The surface this binder covers, on a eukaryotic bis(5'-adenosyl)-triphosphatase, has two main parts. Near the target's N-terminus, a short strand offers backbone hydrogen bonds and isoleucine side chains, with an arginine just before it. Alongside, a helix near the C-terminus presents a leucine and an aspartate.

Target sequence: MYHFGRNIISKSQVFYETLSSYCLVNLKPLVPGHVLIVSKNKTDRVMNLTVEETTDLWLTARKVAEKLEPYYKASAFTFAIQDGKDAGQTVPQVHIHVIPRTPRDIEPNDKVYKMLEDEERKARTLDEMSNEAEELRKLFD

The starting design, a minibinder of 78 residues: GVEEYVEFFSDRGAEFAMMEVEDNVFELSLLDAKTAKVIAEFSYDASELDEDLSEEEEDEKVYEDLLQRAKEWLEENQ

Co-folded model of the target and the binder:
């Protein structure tokens, strides 16, 4: 069982996991391949993670981006952490957004940060999430 | 607690996910553990709860309602 703030995540939504982090397909992705690297520590602030948890979180994000780049045919990534409510955090548990980017997918580019706070995006179905997670698992052997 | 529900569903070949899908609207999905396909869904609109409740108290009410409804559904449909 995986916790993500108030959410309870099924293993069907998870495509990769380490000792202190797990990787979650997004309920409301901005673009194809927008995934979350979630710390298993329930704290809402980056500064409350241990050095080991912080290191694992970012190395996991790096590894995930490496696998997603060819899969989604991305040319760049936006990595973002909204650390705390005043920075736009809506789920109070540390997570890194990993967002594959392609030319002109979001214009102007800085709009990506406002879009992360947009609560009007429609959630996709759990079956759609499960199907994506199944495909992404194949990338990690 | 939630752990007891996890055990109940697992013993019957089911899993669940619970997510806030809109502001104050929670959705519980019950899944077949083998296929990972959704077999039932339940929703709870927390916007009508007492505004004086803490987030923890609110979550407790939401979790209890959704998990109990899913449990009863599974008992009736197995």
């Amino acid at each position: 069982m995986y916790h993500f703030g108030r959410n309870i995540i099924s293993k069907s939504q998870v495509f990769y996991e380490t000792l202190s982090s797990y990787c979650l397909v997004n309920l409301k992705p901005l673009v194809p391949g927008h995934v979350l690297i979630v710390s298993k520590n329930k704290t809402d602030r980056v500064m409350n993670l241990t050095v080991e948890e912080t290191t694992d979180l970012w190395l996991t994000a790096r590894k995930v981006a490496e696998k997603l780049e060819p899969y989604y045919k991305a040319s760049a990534f936006t990595f973002a952490i909204q650390d705390g409510k005043d920075a736009g955090q809506t789920v109070p548990q540390v997570h890194i957004h990993v967002i594959p980017r392609t030319p002109r997918d979001i214009e102007p580019n800085d709009k990506v940060y406002k879009m992360l706070e947009d609560e009007e995006r429609k959630a996709r179905t759990l079956d759609e999430m499960s199907n994506e997670a199944e495909e992404l698992r194949k990338l990690f052997d | 607690g939630v752990e007891e529900y996890v055990e109940f569903f697992s013993d019957r070949g089911a899993e669940f996910a619970m997510m806030e899908v809109e502001d104050n609207v929670f959705e519980l999905s019950l899944l077949d553990a083998k296929t990972a396909k959704v077999i039932a869904e339940f929703s709870y609109d927390a916007s009508e709860l007492d505004e004086d409740l803490s987030e923890e108290e609110e979550d407790e009410k939401v979790y209890e309602d959704l998990l109990q409804r899913a449990k009863e559904w599974l008992e009736e449909n197995q």

The binder's first strand pairs with the target's strand at Ile8. Its second strand and second helix meet the target's Arg6, and a loop reaches the target's Leu126 and Asp127. All structures and shifts in binding described here are computed, and none is measured. Changed residues always belong to the binder, and the partners they touch to the target.

The first variant changes lysine 37 to arginine, in the loop, where the lysine hydrogen-bonds to Asn131. Predicted binding stays about the same, so the starting design stands. Arginine keeps that bond and adds a salt bridge to Asp127, but contacts lost elsewhere may offset it.

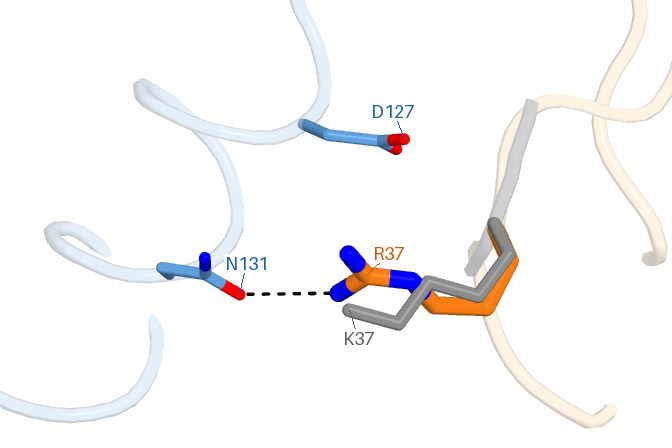
Lysine 37 (gray) to arginine (orange), with the target's Asp127 and Asn131 in blue. Each close-up shows one of several predicted models, with close polar atoms joined by dashes; some don't hold up in repeat predictions, and the text doesn't count them.

The next combines valine 6 to alanine, methionine 18 to isoleucine, phenylalanine 26 to tyrosine and serine 29 to lysine. The valine, in the first helix, grazes Met1, and the methionine, in the first strand, pairs with Ile8. On the second strand, the phenylalanine rests against Arg6 and the serine brushes Leu126. This variant is predicted to bind worse and is dropped. Alanine leaves Met1, isoleucine holds Ile8, tyrosine hydrogen-bonds to Arg6 and lysine lies against Leu126. The binder's Met19 loses its packing on Ile9, Gln13 and Leu27, which may explain the setback, though no single change can be blamed.

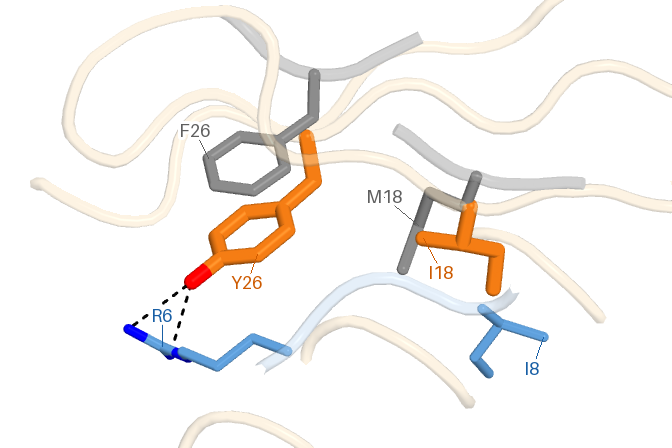
Methionine 18 to isoleucine and phenylalanine 26 to tyrosine, with the target's Arg6 and Ile8.

Valine 38 to glutamate comes with glutamate 58 to glutamine. The loop valine touches Leu126 and Asp127, bonding to the latter through its backbone, while the second-helix glutamate forms a salt bridge with Arg6. The prediction hardly moves, and neither change is kept. Position 38 loses steady contact and the bridge disappears, perhaps compensated by a new hydrogen bond from the binder's Asn24 to Arg6.

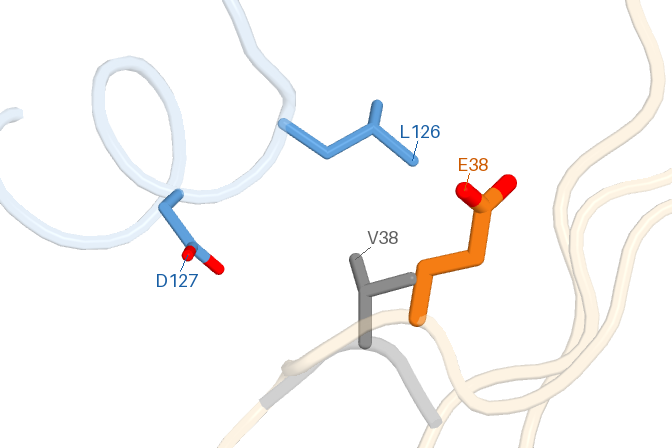
Valine 38 to glutamate, with the target's Leu126 and Asp127.

Methionine 18 to isoleucine is now tried alone, at the residue that shares backbone hydrogen bonding with Ile8 and packs against it. The variant is predicted to bind better and becomes the best design so far. Isoleucine makes the same contacts, so these do not explain the gain. Its beta-branched side chain favors strand geometry and may steady the pairing.

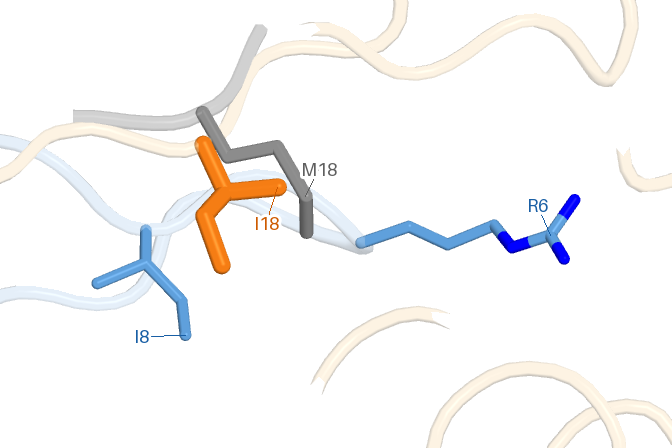
Methionine 18 to isoleucine, with the target's Arg6 and Ile8.

On that background come glutamate 20 to tyrosine and alanine 36 to asparagine. The first-strand glutamate bridges to Arg6 and bonds through its backbone to Asn7; the loop alanine skims Ser12, Asp127 and Ser130. With predicted binding essentially level, both are set aside. Tyrosine keeps the backbone bond and trades the bridge for packing on Arg6, while asparagine settles against Ser130, apparently an even exchange.

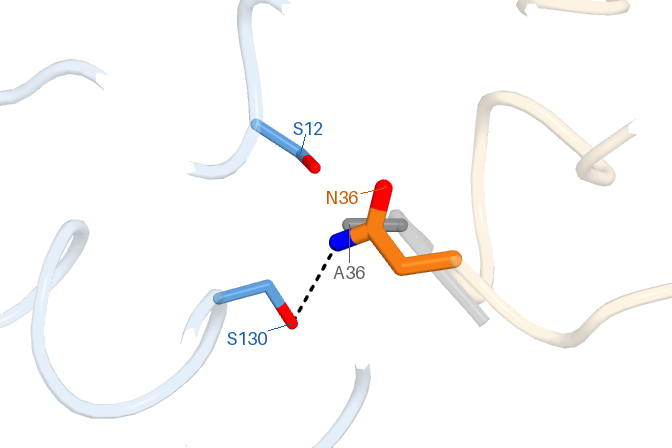
Alanine 36 to asparagine, with the target's Ser12 and Ser130.

Another variant pairs methionine 19 to asparagine with phenylalanine 26 to tryptophan. Here the first-strand methionine only grazes Asn7, Ile9, Gln13 and Leu27, and the phenylalanine lies against Arg6. It is predicted to bind about as well as the best design so far and is not kept. Asparagine also touches lightly and tryptophan still covers Arg6, which may be why little changes, although the binder's Glu20 loses its salt bridge.

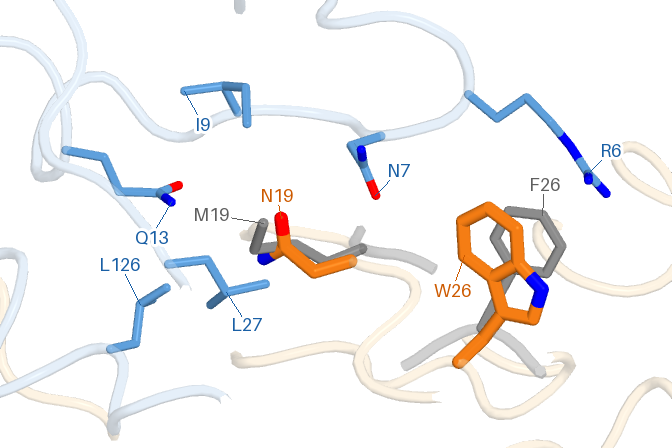
Methionine 19 to asparagine and phenylalanine 26 to tryptophan, with the target's Arg6, Asn7, Ile9, Gln13, Leu27 and Leu126.

Serine 29 to alanine removes a hydroxyl from a residue that just reaches Leu126. No real difference in binding is predicted, and serine stays. Alanine packs against the leucine, but probably buries too little surface to matter.

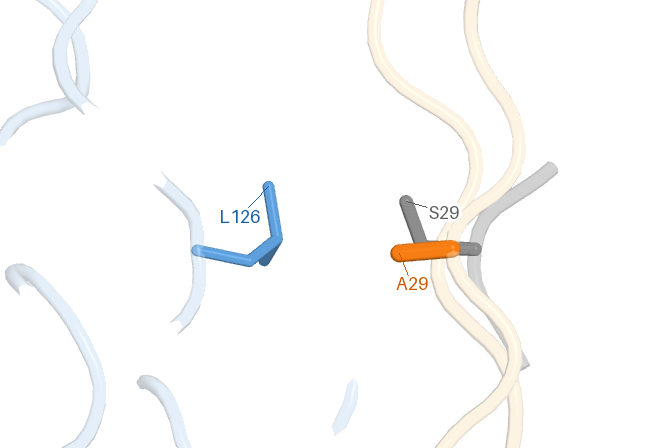
Serine 29 to alanine, with the target's Leu126.

Serine 29 to valine puts a branched side chain at the same light contact with Leu126. The design is predicted to bind worse and is discarded. Valine packs on the leucine as alanine does, so contact alone is no explanation. Room may be limited, which would also fit the earlier variant with lysine here.

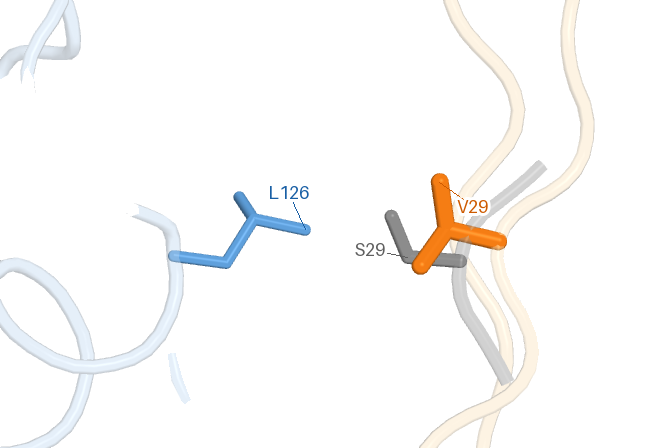
Serine 29 to valine, with the target's Leu126.

Lysine 37 to asparagine alters a loop residue that now only brushes Asp127. Predicted binding holds steady, and lysine remains. Asparagine touches Asp127 just as faintly, suggesting, as arginine did, that this side chain contributes little.

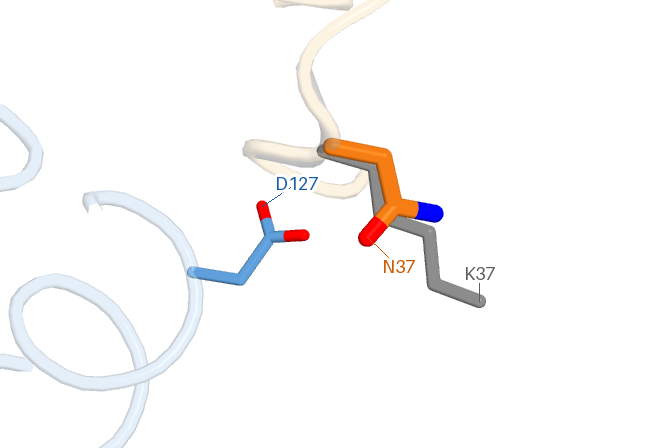
Lysine 37 to asparagine, with the target's Asp127.

In the second helix, glutamate 55 to valine and aspartate 59 to valine replace two acids that form salt bridges with Arg6. The variant is predicted to bind much as before and is not adopted. The binder's Val55 loses steady contact, while its Val59 packs against the arginine. Exposed salt bridges often yield little net energy, and other nearby acids may suffice.

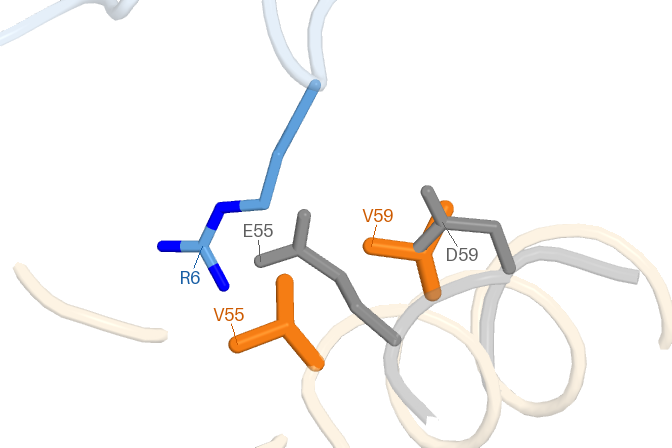
Glutamate 55 to valine and aspartate 59 to valine, with the target's Arg6.

Glutamate 55 to aspartate shortens an acid that both packs and pairs with Arg6. This leaves predicted binding about where it was, and glutamate stays. Aspartate scarcely reaches the arginine, another sign that this bridge is dispensable.

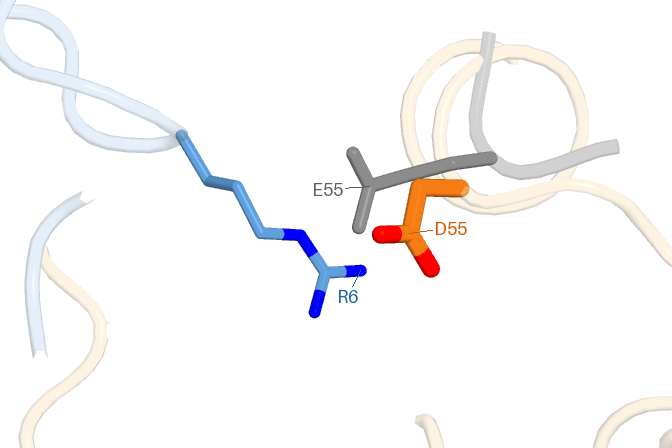
Glutamate 55 to aspartate, with the target's Arg6.

Next, glutamate 15 to aspartate accompanies phenylalanine 26 to tryptophan. The first-strand glutamate hydrogen-bonds to Ser10 and lies against Lys11 in a salt bridge; the phenylalanine rests on Arg6. Predicted to bind better, this becomes the best design so far. Aspartate keeps only the Ser10 bond, tryptophan stays on Arg6, and the binder's Glu20 loses its bridge. The contacts offer no clear reason for the gain, and neither change is tested alone.

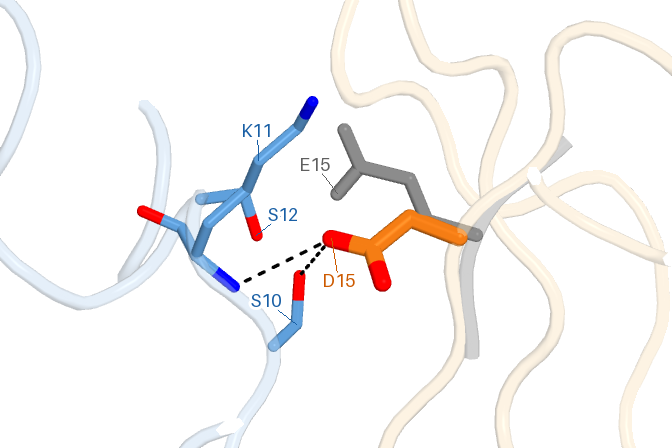
Glutamate 15 to aspartate, with the target's Ser10, Lys11 and Ser12.

Alanine 17 to tyrosine is combined with tyrosine 63 to glutamine. The first-strand alanine sits against Leu126, and the second-helix tyrosine hydrogen-bonds to the backbone of Arg6. The result is predicted to bind far worse and is rejected. The new ring contacts Ile9, Ser10 and Leu126, while glutamine only grazes Arg6 and Ile8. The binder's Met19 and Ser29 both lose packing, so the ring may be crowding out its neighbors, though the lost hydrogen bond could also contribute.

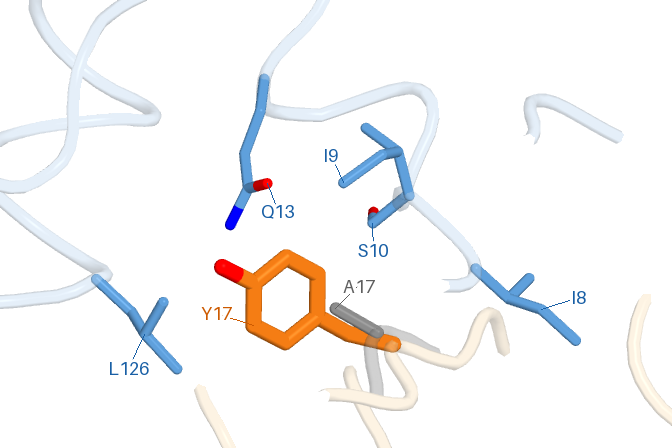
Alanine 17 to tyrosine, with the target's Ile8, Ile9, Ser10, Gln13 and Leu126.

Glutamate 55 to aspartate returns on the updated background, where the glutamate still packs and pairs with Arg6. Binding is predicted to be much the same, and the change is left out. This time aspartate preserves both interactions, so the acids seem interchangeable.

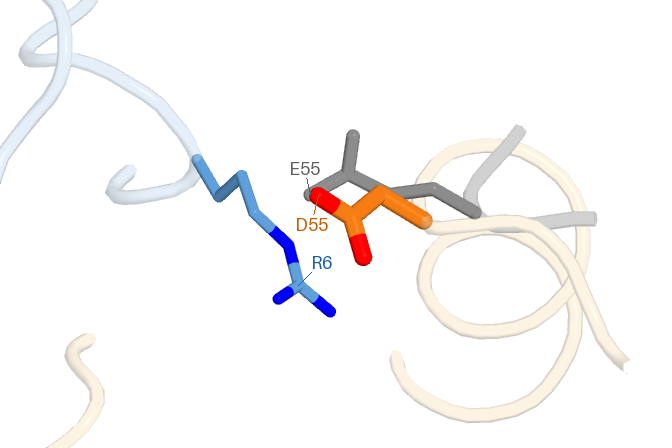
Glutamate 55 to aspartate, beside the target's Arg6.

A broader variant makes four changes: leucine 31 to valine, valine 38 to threonine, glutamate 55 to aspartate and tyrosine 63 to glutamine. The second-strand leucine skims Ser10 and Ser12, the valine contacts Leu126 and Asp127, and the other two engage Arg6. It is predicted to bind better, and all four are carried forward. Threonine keeps the backbone bond to Asp127 and exchanges packing for a further hydrogen bond to it. The new valine touches lightly, aspartate keeps the bridge, glutamine gives up the bond to Arg6, and the binder's Trp26 gains contact with Asn7. A hydroxyl suits a carboxylate, making threonine a plausible but unproven contributor. Glutamine's presence here also suggests that the ring at 17 caused the earlier large loss.

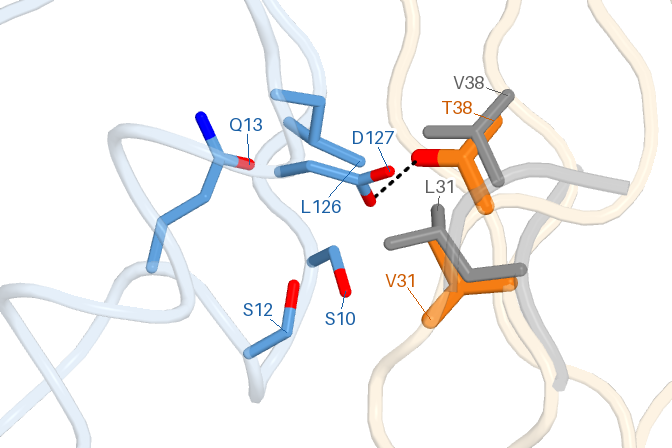
Valine 38 to threonine and leucine 31 to valine, with the target's Ser10, Ser12, Gln13, Leu126 and Asp127.

Aspartate 55 to glutamate reverses one of those changes, at the salt bridge with Arg6. Predicted binding is effectively unchanged, so aspartate stays. Glutamate makes the same contacts, and the preceding gain probably lies among the other three changes.

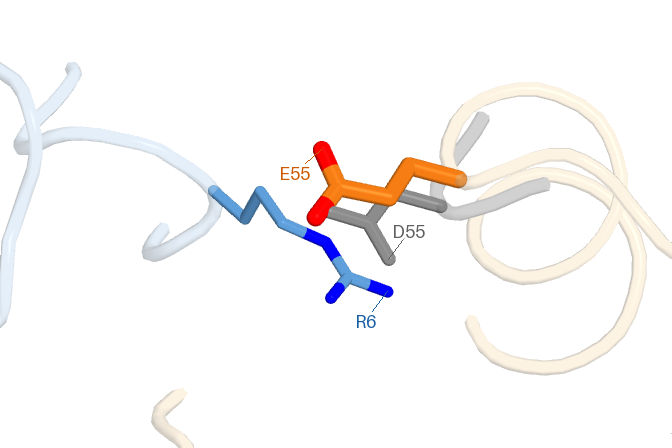
Aspartate 55 to glutamate, with the target's Arg6.

Another variant joins alanine 17 to asparagine, isoleucine 18 to leucine, methionine 19 to leucine and threonine 38 to isoleucine. Beforehand, alanine touches Ser10, isoleucine pairs with Ile8, methionine rests on Ile9 and Leu27, and threonine bonds to Asp127. This design is predicted to bind worse and is dropped. Asparagine gains hydrogen bonds to Ser10 and Gln13, and position 18 keeps its contacts, but position 19 shifts to Asn7 and position 38 abandons Asp127 for Leu126. The lost contacts, or the loss of beta-branching at 18, may outweigh the new bonds.

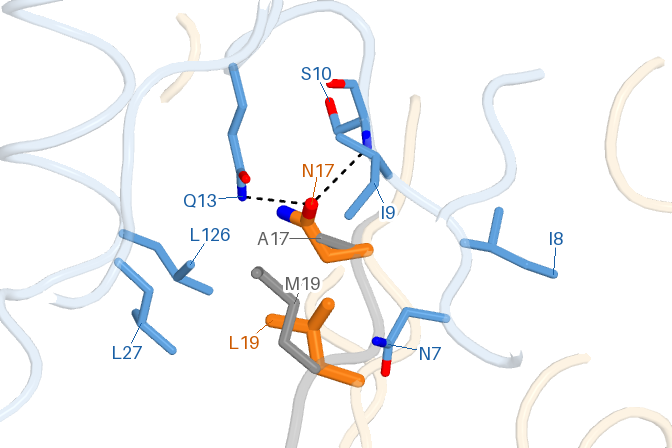
Alanine 17 to asparagine and methionine 19 to leucine, with the target's Asn7, Ile8, Ile9, Ser10, Gln13, Leu27 and Leu126.

The best design overall differs from the start by carrying Asp15, Ile18, Trp26, Val31, Thr38, Asp55 and Gln63. It is predicted to bind far better than the starting design, with a confidently modelled interface.

Its sequence: GVEEYVEFFSDRGADFAIMEVEDNVWELSLVDAKTAKTIAEFSYDASELDEDLSDEEEDEKVQEDLLQRAKEWLEENQ

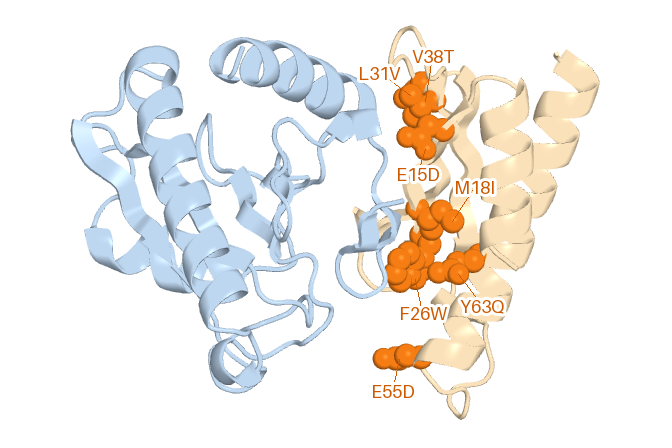
The final complex, with the target pale blue, the binder pale orange and side chains that differ from the start as orange spheres.

The predictions favor a binder built around strand pairing with the target's Ile8. Isoleucine at binder position 18 has the clearest support, as the only change that helps on its own. With less certainty, they favor a short acid at 15 for the target's Ser10, methionine at 19 against Ile9 and Leu27, and threonine at 38 for Asp127. The target's Arg6 is best met by an aromatic ring at 26 and nearby acids, although no single salt bridge appears essential. What they seem to disfavor is bulk at binder positions 17 and 29, near the target's Leu126, where larger side chains add contacts yet accompany worse predicted binding.